# Reading a nanobody interface with a RelE/ParE toxin, substitution by substitution

A phenylalanine on one of the target's helices is the landmark of this site, with a short strand on one side and a pair of glutamates farther along the helix. The target is a type II toxin-antitoxin system RelE/ParE family toxin from Bacteroidota, possibly a single domain of it, and the binder is a 120-residue nanobody.

Target: MKREVVITPLAFYEIENLFEFLVLKWNHKVKTKFSNKLNDIINLIADDPEMFPVSNKSRRIRKCVISKQSILFYKFNDKHIVILSLFDTRQDPNKINKIK

Starting nanobody: QVQLQESGGGLVQAGGSLRLSCAASGSTSGIYLMGWYRQAPGKQRELVAAIRDNGIRAYANSVKGRFTISRDNAANTVYLQMNSLKPEDTAVYYCNVKKTVSDRSIADYWGQGTQVTVSS

Here is the predicted structure of the unmutated complex.
Amino acid sequence: MKREVVITPLAFYEIENLFEFLVLKWNHKVKTKFSNKLNDIINLIADDPEMFPVSNKSRRIRKCVISKQSILFYKFNDKHIVILSLFDTRQDPNKINKIK
Amino acid sequence: QVQLQESGGGLVQAGGSLRLSCAASGSTSGIYLMGWYRQAPGKQRELVAAIRDNGIRAYANSVKGRFTISRDNAANTVYLQMNSLKPEDTAVYYCNVKKTVSDRSIADYWGQGTQVTVSS
């Protein structure tokens, strides 16, 4: 049975803030393009969760570069893909240490 | 304009279950996120669960494994199945919907809230 994809409250907040930023700064077309790219990457992860490299912080946490500004952090088990963070690369790198 | 109709709240004993529903009507085109928030007296409103138009779900840590969010896209209705209820789940539960409205704006709609009370 295929793994369920679930996002954490942190990732939920980060995605919503980014989407609002993209709409206000640019337009819905830019937000939709990013949303489609994010969805495509999540589908790739669901098909092969080991496709992207492990994070330096933990062997169980993996990362995928979405864009120059965004890195997706996730983990998985037999039943779930858990999206941990959509990290803005312009933030303090020490905030990566809080992703679980 | 979007109108939200919540139902399913009430009084239940600890360990019990409730099912909330929220139907969206009106200008529902462009809805991309539906969810539930809650607010207990003296506390800030917090995310309980949300579901995107692509089916991806988010849950607060305090409800994970006990609550399940689902949606019926044809009916523009979101459901929250709440199992193993605890007194700390007591709050007013609000339905929330986000949609695109124009090229550069997002609209955020809230229900009036439904009380959930869990007695010990």
């Amino acid at each position: 049975m295929k793994r369920e994809v679930v996002i954490t409250p942190l990732a939920f907040y980060e995605i919503e803030n980014l989407f609002e930023f993209l709409v206000l700064k640019w337009n819905h077309k830019v937000k939709t393009k990013f949303s489609n790219k994010l969805n495509d990457i999540i589908n790739l992860i669901a098909d092969d969760p080991e496709m992207f490299p492990v994070s330096n912080k933990s062997r169980r946490i993996r990362k995928c570069v979405i864009s120059k500004q965004s890195i997706l952090f996730y983990k998985f088990n037999d039943k779930h893909i858990v999206i941990l963070s959509l990290f803005d690369t312009r933030q303090d790198p020490n905030k990566i240490n809080k992703i679980k | 304009q979007v109108q939200l109709q919540e139902s399913g709240g009430g009084l239940v004993q600890a360990g019990g279950s409730l099912r909330l529903s929220c139907a969206a009507s009106g200008s529902t085109s462009g809805i991309y996120l539906m969810g539930w928030y809650r607010q207990a007296p003296g506390k800030q409103r917090e995310l309980v669960a949300a579901i995107r138009d692509n089916g991806i779900r988010a849950y607060a840590n305090s409800v994970k494994g006990r609550f399940t969010i689902s949606r019926d896209n044809a009916a523009n209705t979101v459901y929250l199945q709440m199992n193993s209820l605890k007194p700390e789940d007591t709050a007013v539960y609000y339905c929330n919907v986000k949609k695109t409205v124009s090229d550069r704006s997002i609209a955020d709609y809230w229900g009036q809230g439904t009380q959930v009370t869990v007695s010990s």

Every structure and binding change here comes from computation, with nothing measured at the bench. Numbering is sequential along each chain and follows no antibody scheme. Each variant is made from, and compared with, the parent sequence, meaning the best design so far.

## Variant 1: L33M, N54F, R104V

The binder's Leu33 (CDR1) rests against target Phe12 and Glu16, Asn54 (CDR2) hydrogen-bonds to target Asn39, and Arg104 (CDR3) to the backbone of target Trp26. This triple mutant is predicted to bind far less avidly than the parent sequence and is dropped.

No reliable complex emerges. Losing the hydrogen-bonding side chains may contribute, but no single substitution can be blamed.

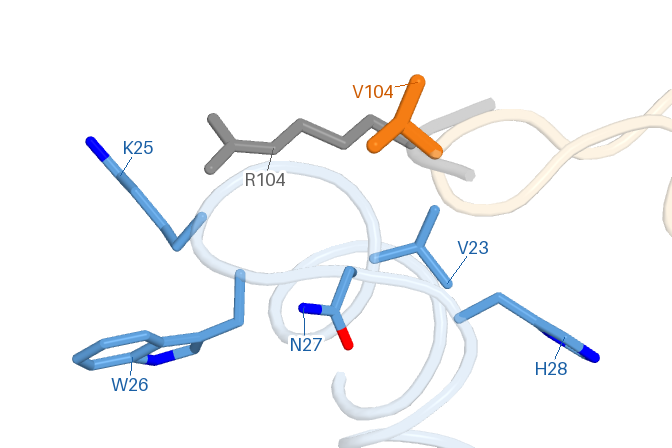
R104V near target Lys25, Trp26 and His28, with the old side chain gray, the new one orange and target residues blue. These views use one predicted model apiece and draw its polar contacts as dashes; a bond that most other predictions lack is treated as absent in the text.

## Variant 2: R52Y

Arg52 in CDR2 touches target Ile15 and forms a salt bridge with Glu16. The bottom line on R52Y is improved predicted binding, so it becomes the parent sequence.

Tyr52 lies against target Phe12 and Glu16 and hydrogen-bonds to the glutamate. Tyrosine probably suits this spot because it offers both an aromatic face for the phenylalanine and a hydroxyl for the carboxylate.

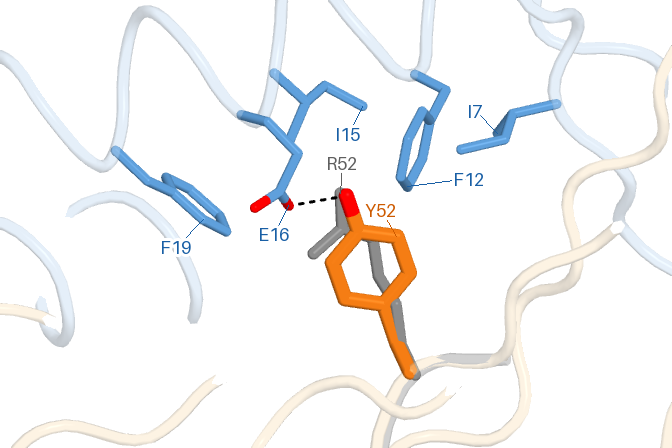
R52Y beside target Phe12, Ile15 and Glu16.

## Variant 3: Y32M, L33F, K98M

In CDR1, Tyr32 grazes target Glu16, Phe19 and Lys31, while Leu33 contacts Phe12 and Glu16. Lys98 in CDR3 forms a salt bridge with the same glutamate. With these substitutions in place, the binder is expected to underperform the parent sequence by a wide margin, and none is kept.

The complex cannot be modelled with confidence. Removing a hydroxyl and a positive charge around target Glu16 is a plausible cause, though the bulkier Phe33 could also matter.

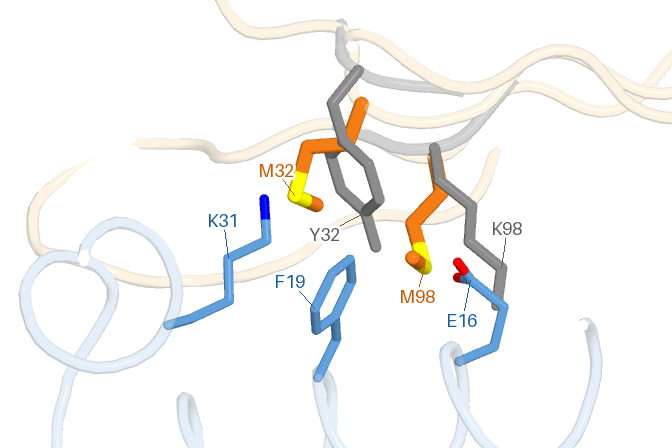
Y32M and K98M laid onto the earlier design's pose, near target Glu16, Phe19 and Lys31.

## Variant 4: T100D

Thr100 in CDR3 sits against target His28. The T100D variant performs better than the parent sequence in the prediction and replaces it.

Asp100 keeps that contact, hydrogen-bonds to the histidine and forms a salt bridge with target Lys31. The binder's Ile106 also reaches Lys31, while its Arg104 loses contacts with target Lys25 and Asn27. The likely benefit is a negative charge placed beside a basic patch.

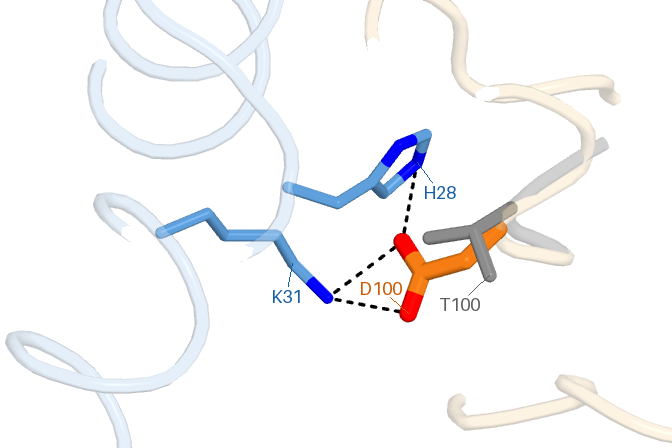
T100D with target His28 and Lys31.

## Variant 5: Y32H

The binder's Tyr32 now hydrogen-bonds to target Glu16 and lies against Phe19 and Lys31. The Y32H mutant is predicted to bind less avidly than the parent sequence, so tyrosine stays.

His32 only brushes target Glu16 and Lys31, and other contacts go too, including the salt bridge from the binder's Lys98 to Glu16. Histidine seems too short to span what tyrosine does.

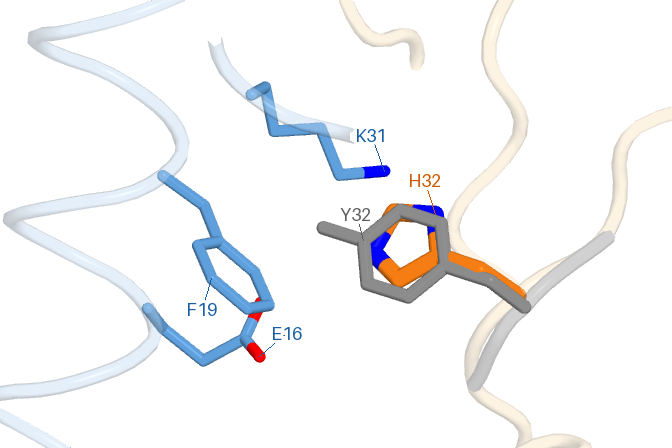
Y32H near target Glu16, Phe19 and Lys31.

## Variant 6: K98N

Lys98 in CDR3 is salt-bridged to target Glu16. For K98N, the bottom line is much poorer predicted binding, and the lysine is retained.

The model finds no dependable binding arrangement. Because this substitution stands alone, it suggests that a long, positive side chain matters here, facing target Glu16 and Glu20.

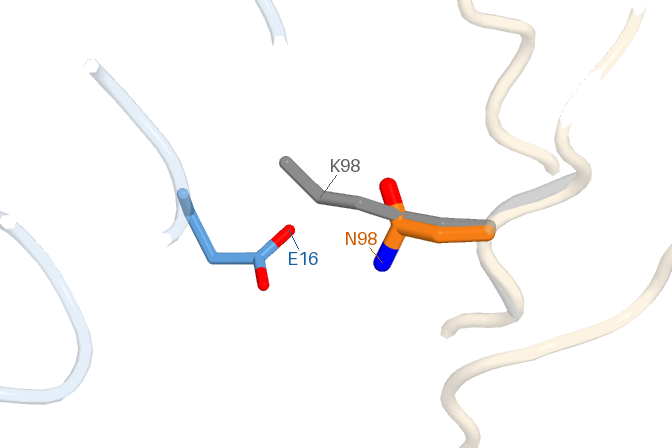
K98N laid onto the earlier design's pose, beside target Glu16.

## Variant 7: I56P, S102D, S105R

Ile56 in CDR2 contacts target Val5, Ile7 and Ile42. In CDR3, Ser102 and Ser105 each make a backbone hydrogen bond to target His28. With all three substitutions, the binder is predicted to outperform the parent sequence, and they are carried forward together.

Pro56 still touches target Val5 and Ile7, and neighbouring Arg57 gains a backbone-to-backbone hydrogen bond with Val5. Arg105 keeps the bond to target His28, whereas Asp102 hardly reaches it. Among the losses is the salt bridge from the binder's Lys98 to Glu16, so that particular pairing appears dispensable. Proline may shape CDR2 for pairing with the target strand, but the credit cannot be divided.

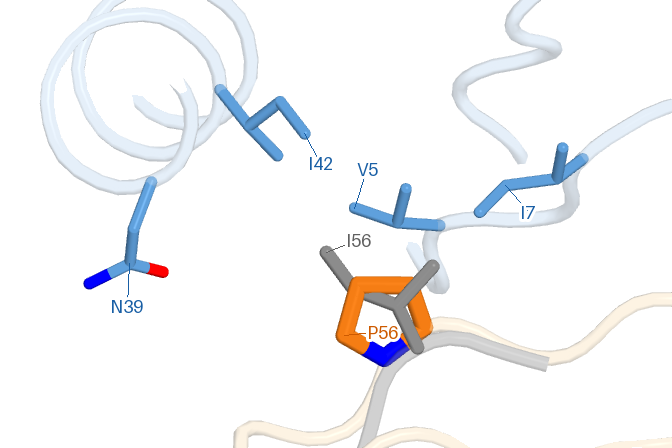
I56P with target Val5, Ile7, Asn39 and Ile42.

## Variant 8: Y52R

The binder's Tyr52 now contacts target Ile7, Phe12 and Glu16, hydrogen-bonding to the last. This reversion performs worse than the parent sequence in the model and is discarded.

Arg52 recovers its salt bridge with target Glu16 but gives up the ring's packing, and the binder's Tyr32 loses its own bond to Glu16. Charge pairing apparently cannot replace the aromatic contact.

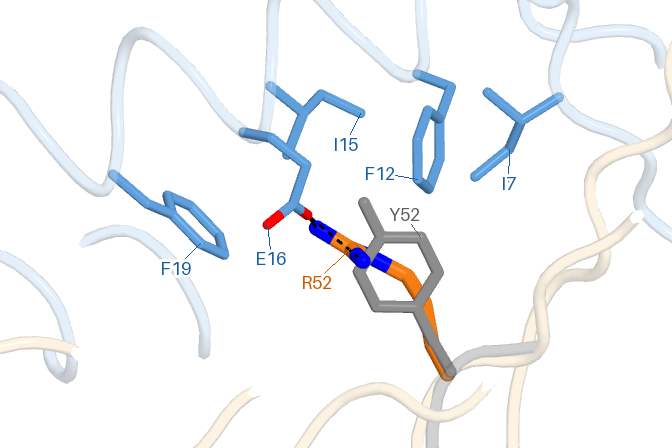
Y52R among target Ile7, Phe12 and Glu16.

## Variant 9: I106P

Ile106 in CDR3 leans on target Phe19, Glu20 and Val23. The I106P mutant is predicted to bind about as well as the parent sequence, which stays unchanged.

Pro106 touches only target Val23, while the binder's Lys98 regains its salt bridge with Glu16. Either these changes offset each other or the extra isoleucine contacts add little.

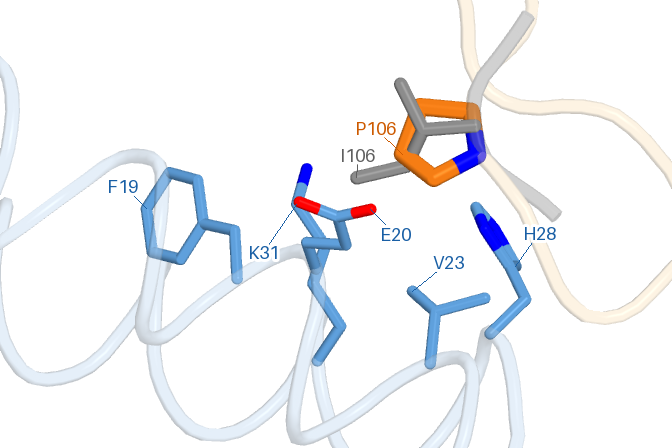
I106P near target Phe19, Glu20 and Val23.

## Variant 10: Y52I

Tyr52 in CDR2 supplies both packing, against target Ile7 and Phe12, and a hydrogen bond to Glu16. The bottom line on Y52I is poorer predicted binding, so it is not adopted.

Ile52 contacts target Ile7, Phe12 and Ile15 but cannot hydrogen-bond to Glu16. The binder's Tyr32 and Asn54 also lose their bonds to target Glu16 and Asn39, respectively. Hydrophobic contact alone seems insufficient here.

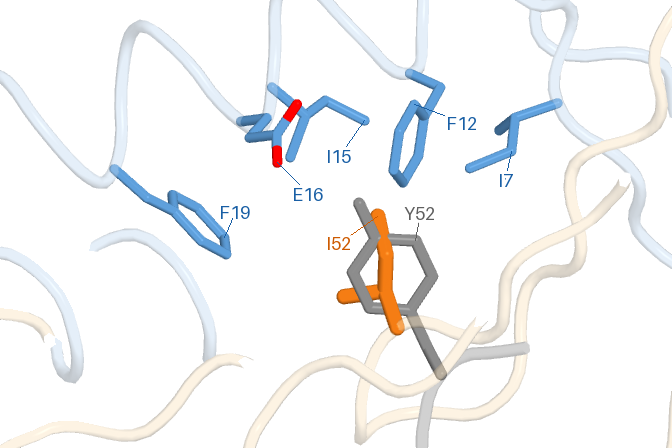
Y52I with target Ile7, Phe12, Ile15 and Glu16.

## Variant 11: L33N

Leu33 in CDR1 sits against target Phe12 and Glu16. With L33N in place, the binder roughly matches the parent sequence in predicted binding, and leucine is kept.

Asn33 makes only glancing contact with target Phe12. The leucine's packing therefore looks optional, perhaps because other binder residues already surround that ring.

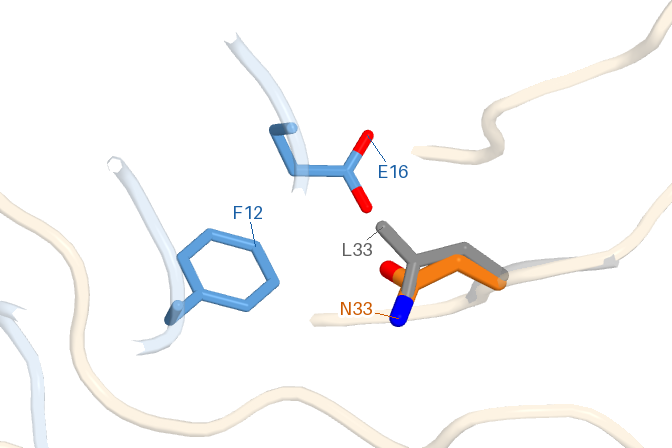
L33N beside target Phe12 and Glu16.

## Variant 12: L33Y

The same leucine, next to target Phe12 and Glu16, now becomes a large aromatic. The L33Y variant is computed to perform worse than the parent sequence and is set aside.

Tyr33 keeps the contact with target Phe12 but not Glu16, and the binder's Lys98 regains its salt bridge with that glutamate. The contacts do not explain the decline well. Since asparagine is tolerated, excess bulk is a reasonable guess.

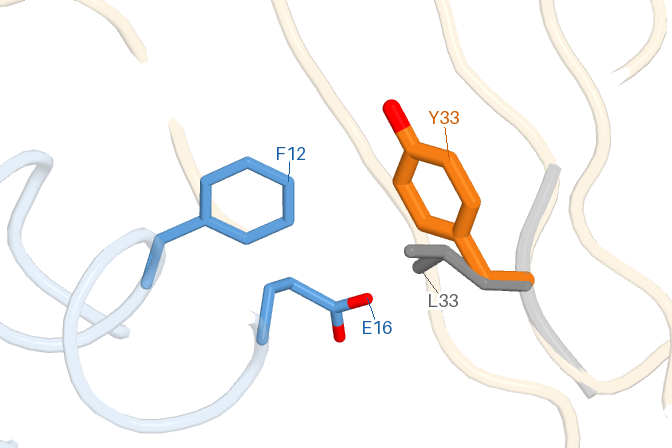
L33Y beside target Phe12 and Glu16.

## Variant 13: D103S

Asp103 in CDR3 only skims target Val23 and His28. The D103S mutant should, by prediction, bind much as the parent sequence does, and it is not carried forward.

Ser103 makes a backbone-to-backbone hydrogen bond with target His28, to no evident benefit. The side chain here probably contributes little.

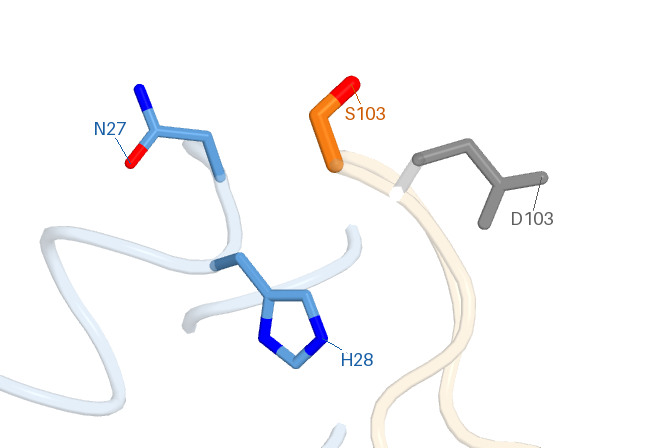
D103S near target Asn27 and His28.

## Variant 14: Y52E

This substitution puts an acid in place of the binder's Tyr52, which touches target Ile7 and Phe12 and hydrogen-bonds to Glu16. The bottom line is far poorer predicted binding, and the parent sequence stands.

No trustworthy complex is obtained. Glutamate presumably both forfeits the aromatic packing and repels target Glu16.

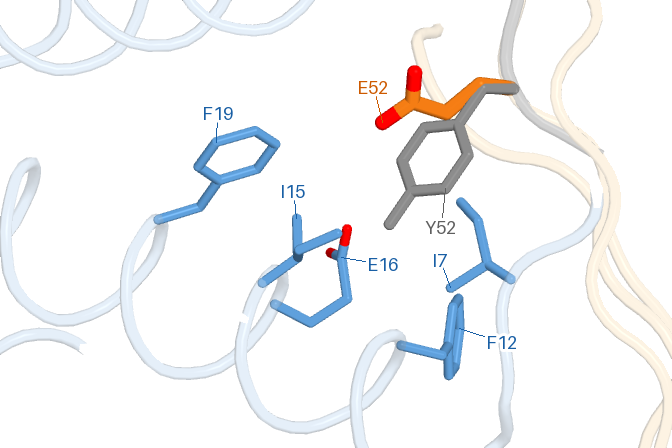
Y52E laid onto the earlier design's pose, near target Ile7, Phe12 and Glu16.

## Variant 15: Y52K, R57Y, R105G

The binder's Tyr52 engages target Ile7, Phe12 and Glu16. Its Arg57 forms a salt bridge with target Glu4 and pairs through its backbone with Val5 and Ile7, while its Arg105 makes a backbone hydrogen bond to target His28. With these substitutions, the binder is predicted to fall far short of the parent sequence, so all are dropped.

Lys52 just grazes target Asn39, Tyr57 lies against Ile7 and Phe12 without the strand pairing, and Gly105 scarcely reaches Val23. CDR1 loses contacts too. The binder appears to have shifted, and the individual effects cannot be separated.

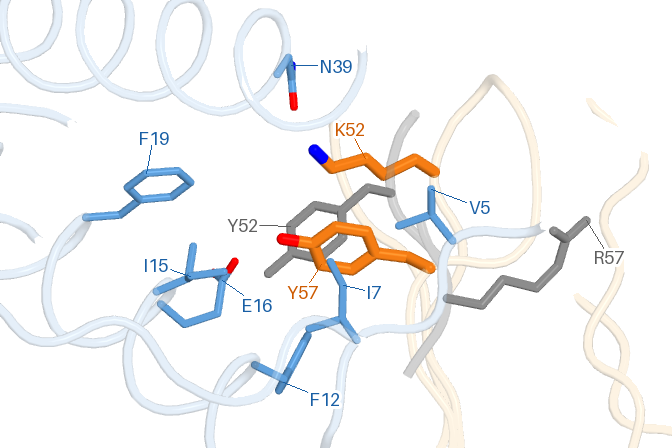
R57Y and Y52K with target Val5, Ile7, Phe12, Glu16 and Asn39.

## Variant 16: V101Q

Val101 in CDR3 hydrogen-bonds through its backbone to target His28. The V101Q variant performs about on par with the parent sequence in the prediction, so valine remains.

Gln101 makes the same bond, as one would expect of a main-chain interaction.

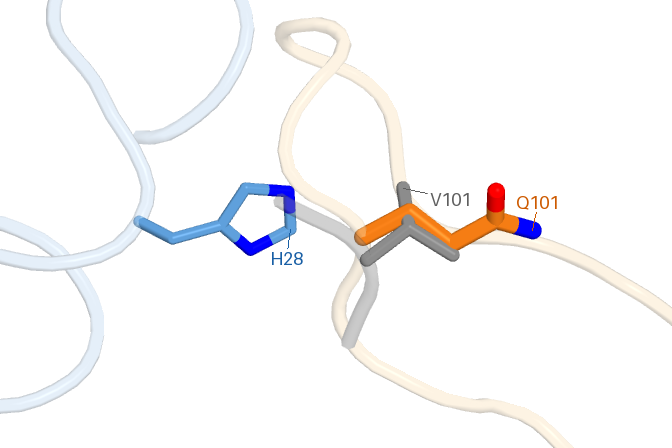
V101Q beside target His28.

## What this target wants from a binder

The best design is variant 7, carrying R52Y, I56P, T100D, S102D and S105R. It is predicted to bind far better than the starting nanobody, with a confidently modelled interface.

Final nanobody: QVQLQESGGGLVQAGGSLRLSCAASGSTSGIYLMGWYRQAPGKQRELVAAIYDNGPRAYANSVKGRFTISRDNAANTVYLQMNSLKPEDTAVYYCNVKKDVDDRRIADYWGQGTQVTVSS

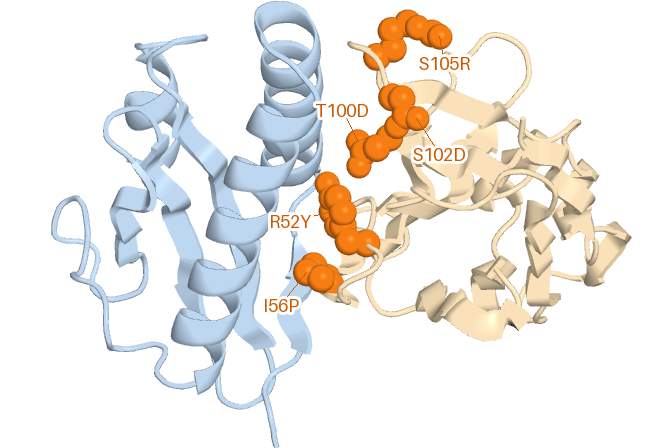
The final complex, with the target pale blue, the binder pale orange and side chains that differ from the start shown as orange spheres.

At target Phe12 and Glu16, the predictions favor side chains that can both pack and donate a hydrogen bond. Tyrosine beats arginine, isoleucine and glutamate at binder position 52, and beats histidine at 32. The binder's Leu47, Ala50 and Ala58 add nonpolar contacts around target Phe12, though they are never varied.

The predictions also favor complementary charge, with the binder's Lys98 facing target Glu16 and Glu20, and its Asp100 facing target His28 and Lys31. On the flanks, the binder's Arg57 pairs with the target strand next to Pro56, and CDR3 holds target Leu24 through Trp26 and His28 by hydrogen bonds involving backbone atoms. The side chains on those flanks that change only in groups remain individually unproven.

Binder positions 101, 103 and 106 tolerate the single substitutions tried, and 33 accepts asparagine. The predictions argue against tyrosine at 33, a shorter ring at 32, a short neutral residue at 98, and giving up the tyrosine at 52, especially for an acid facing target Glu16.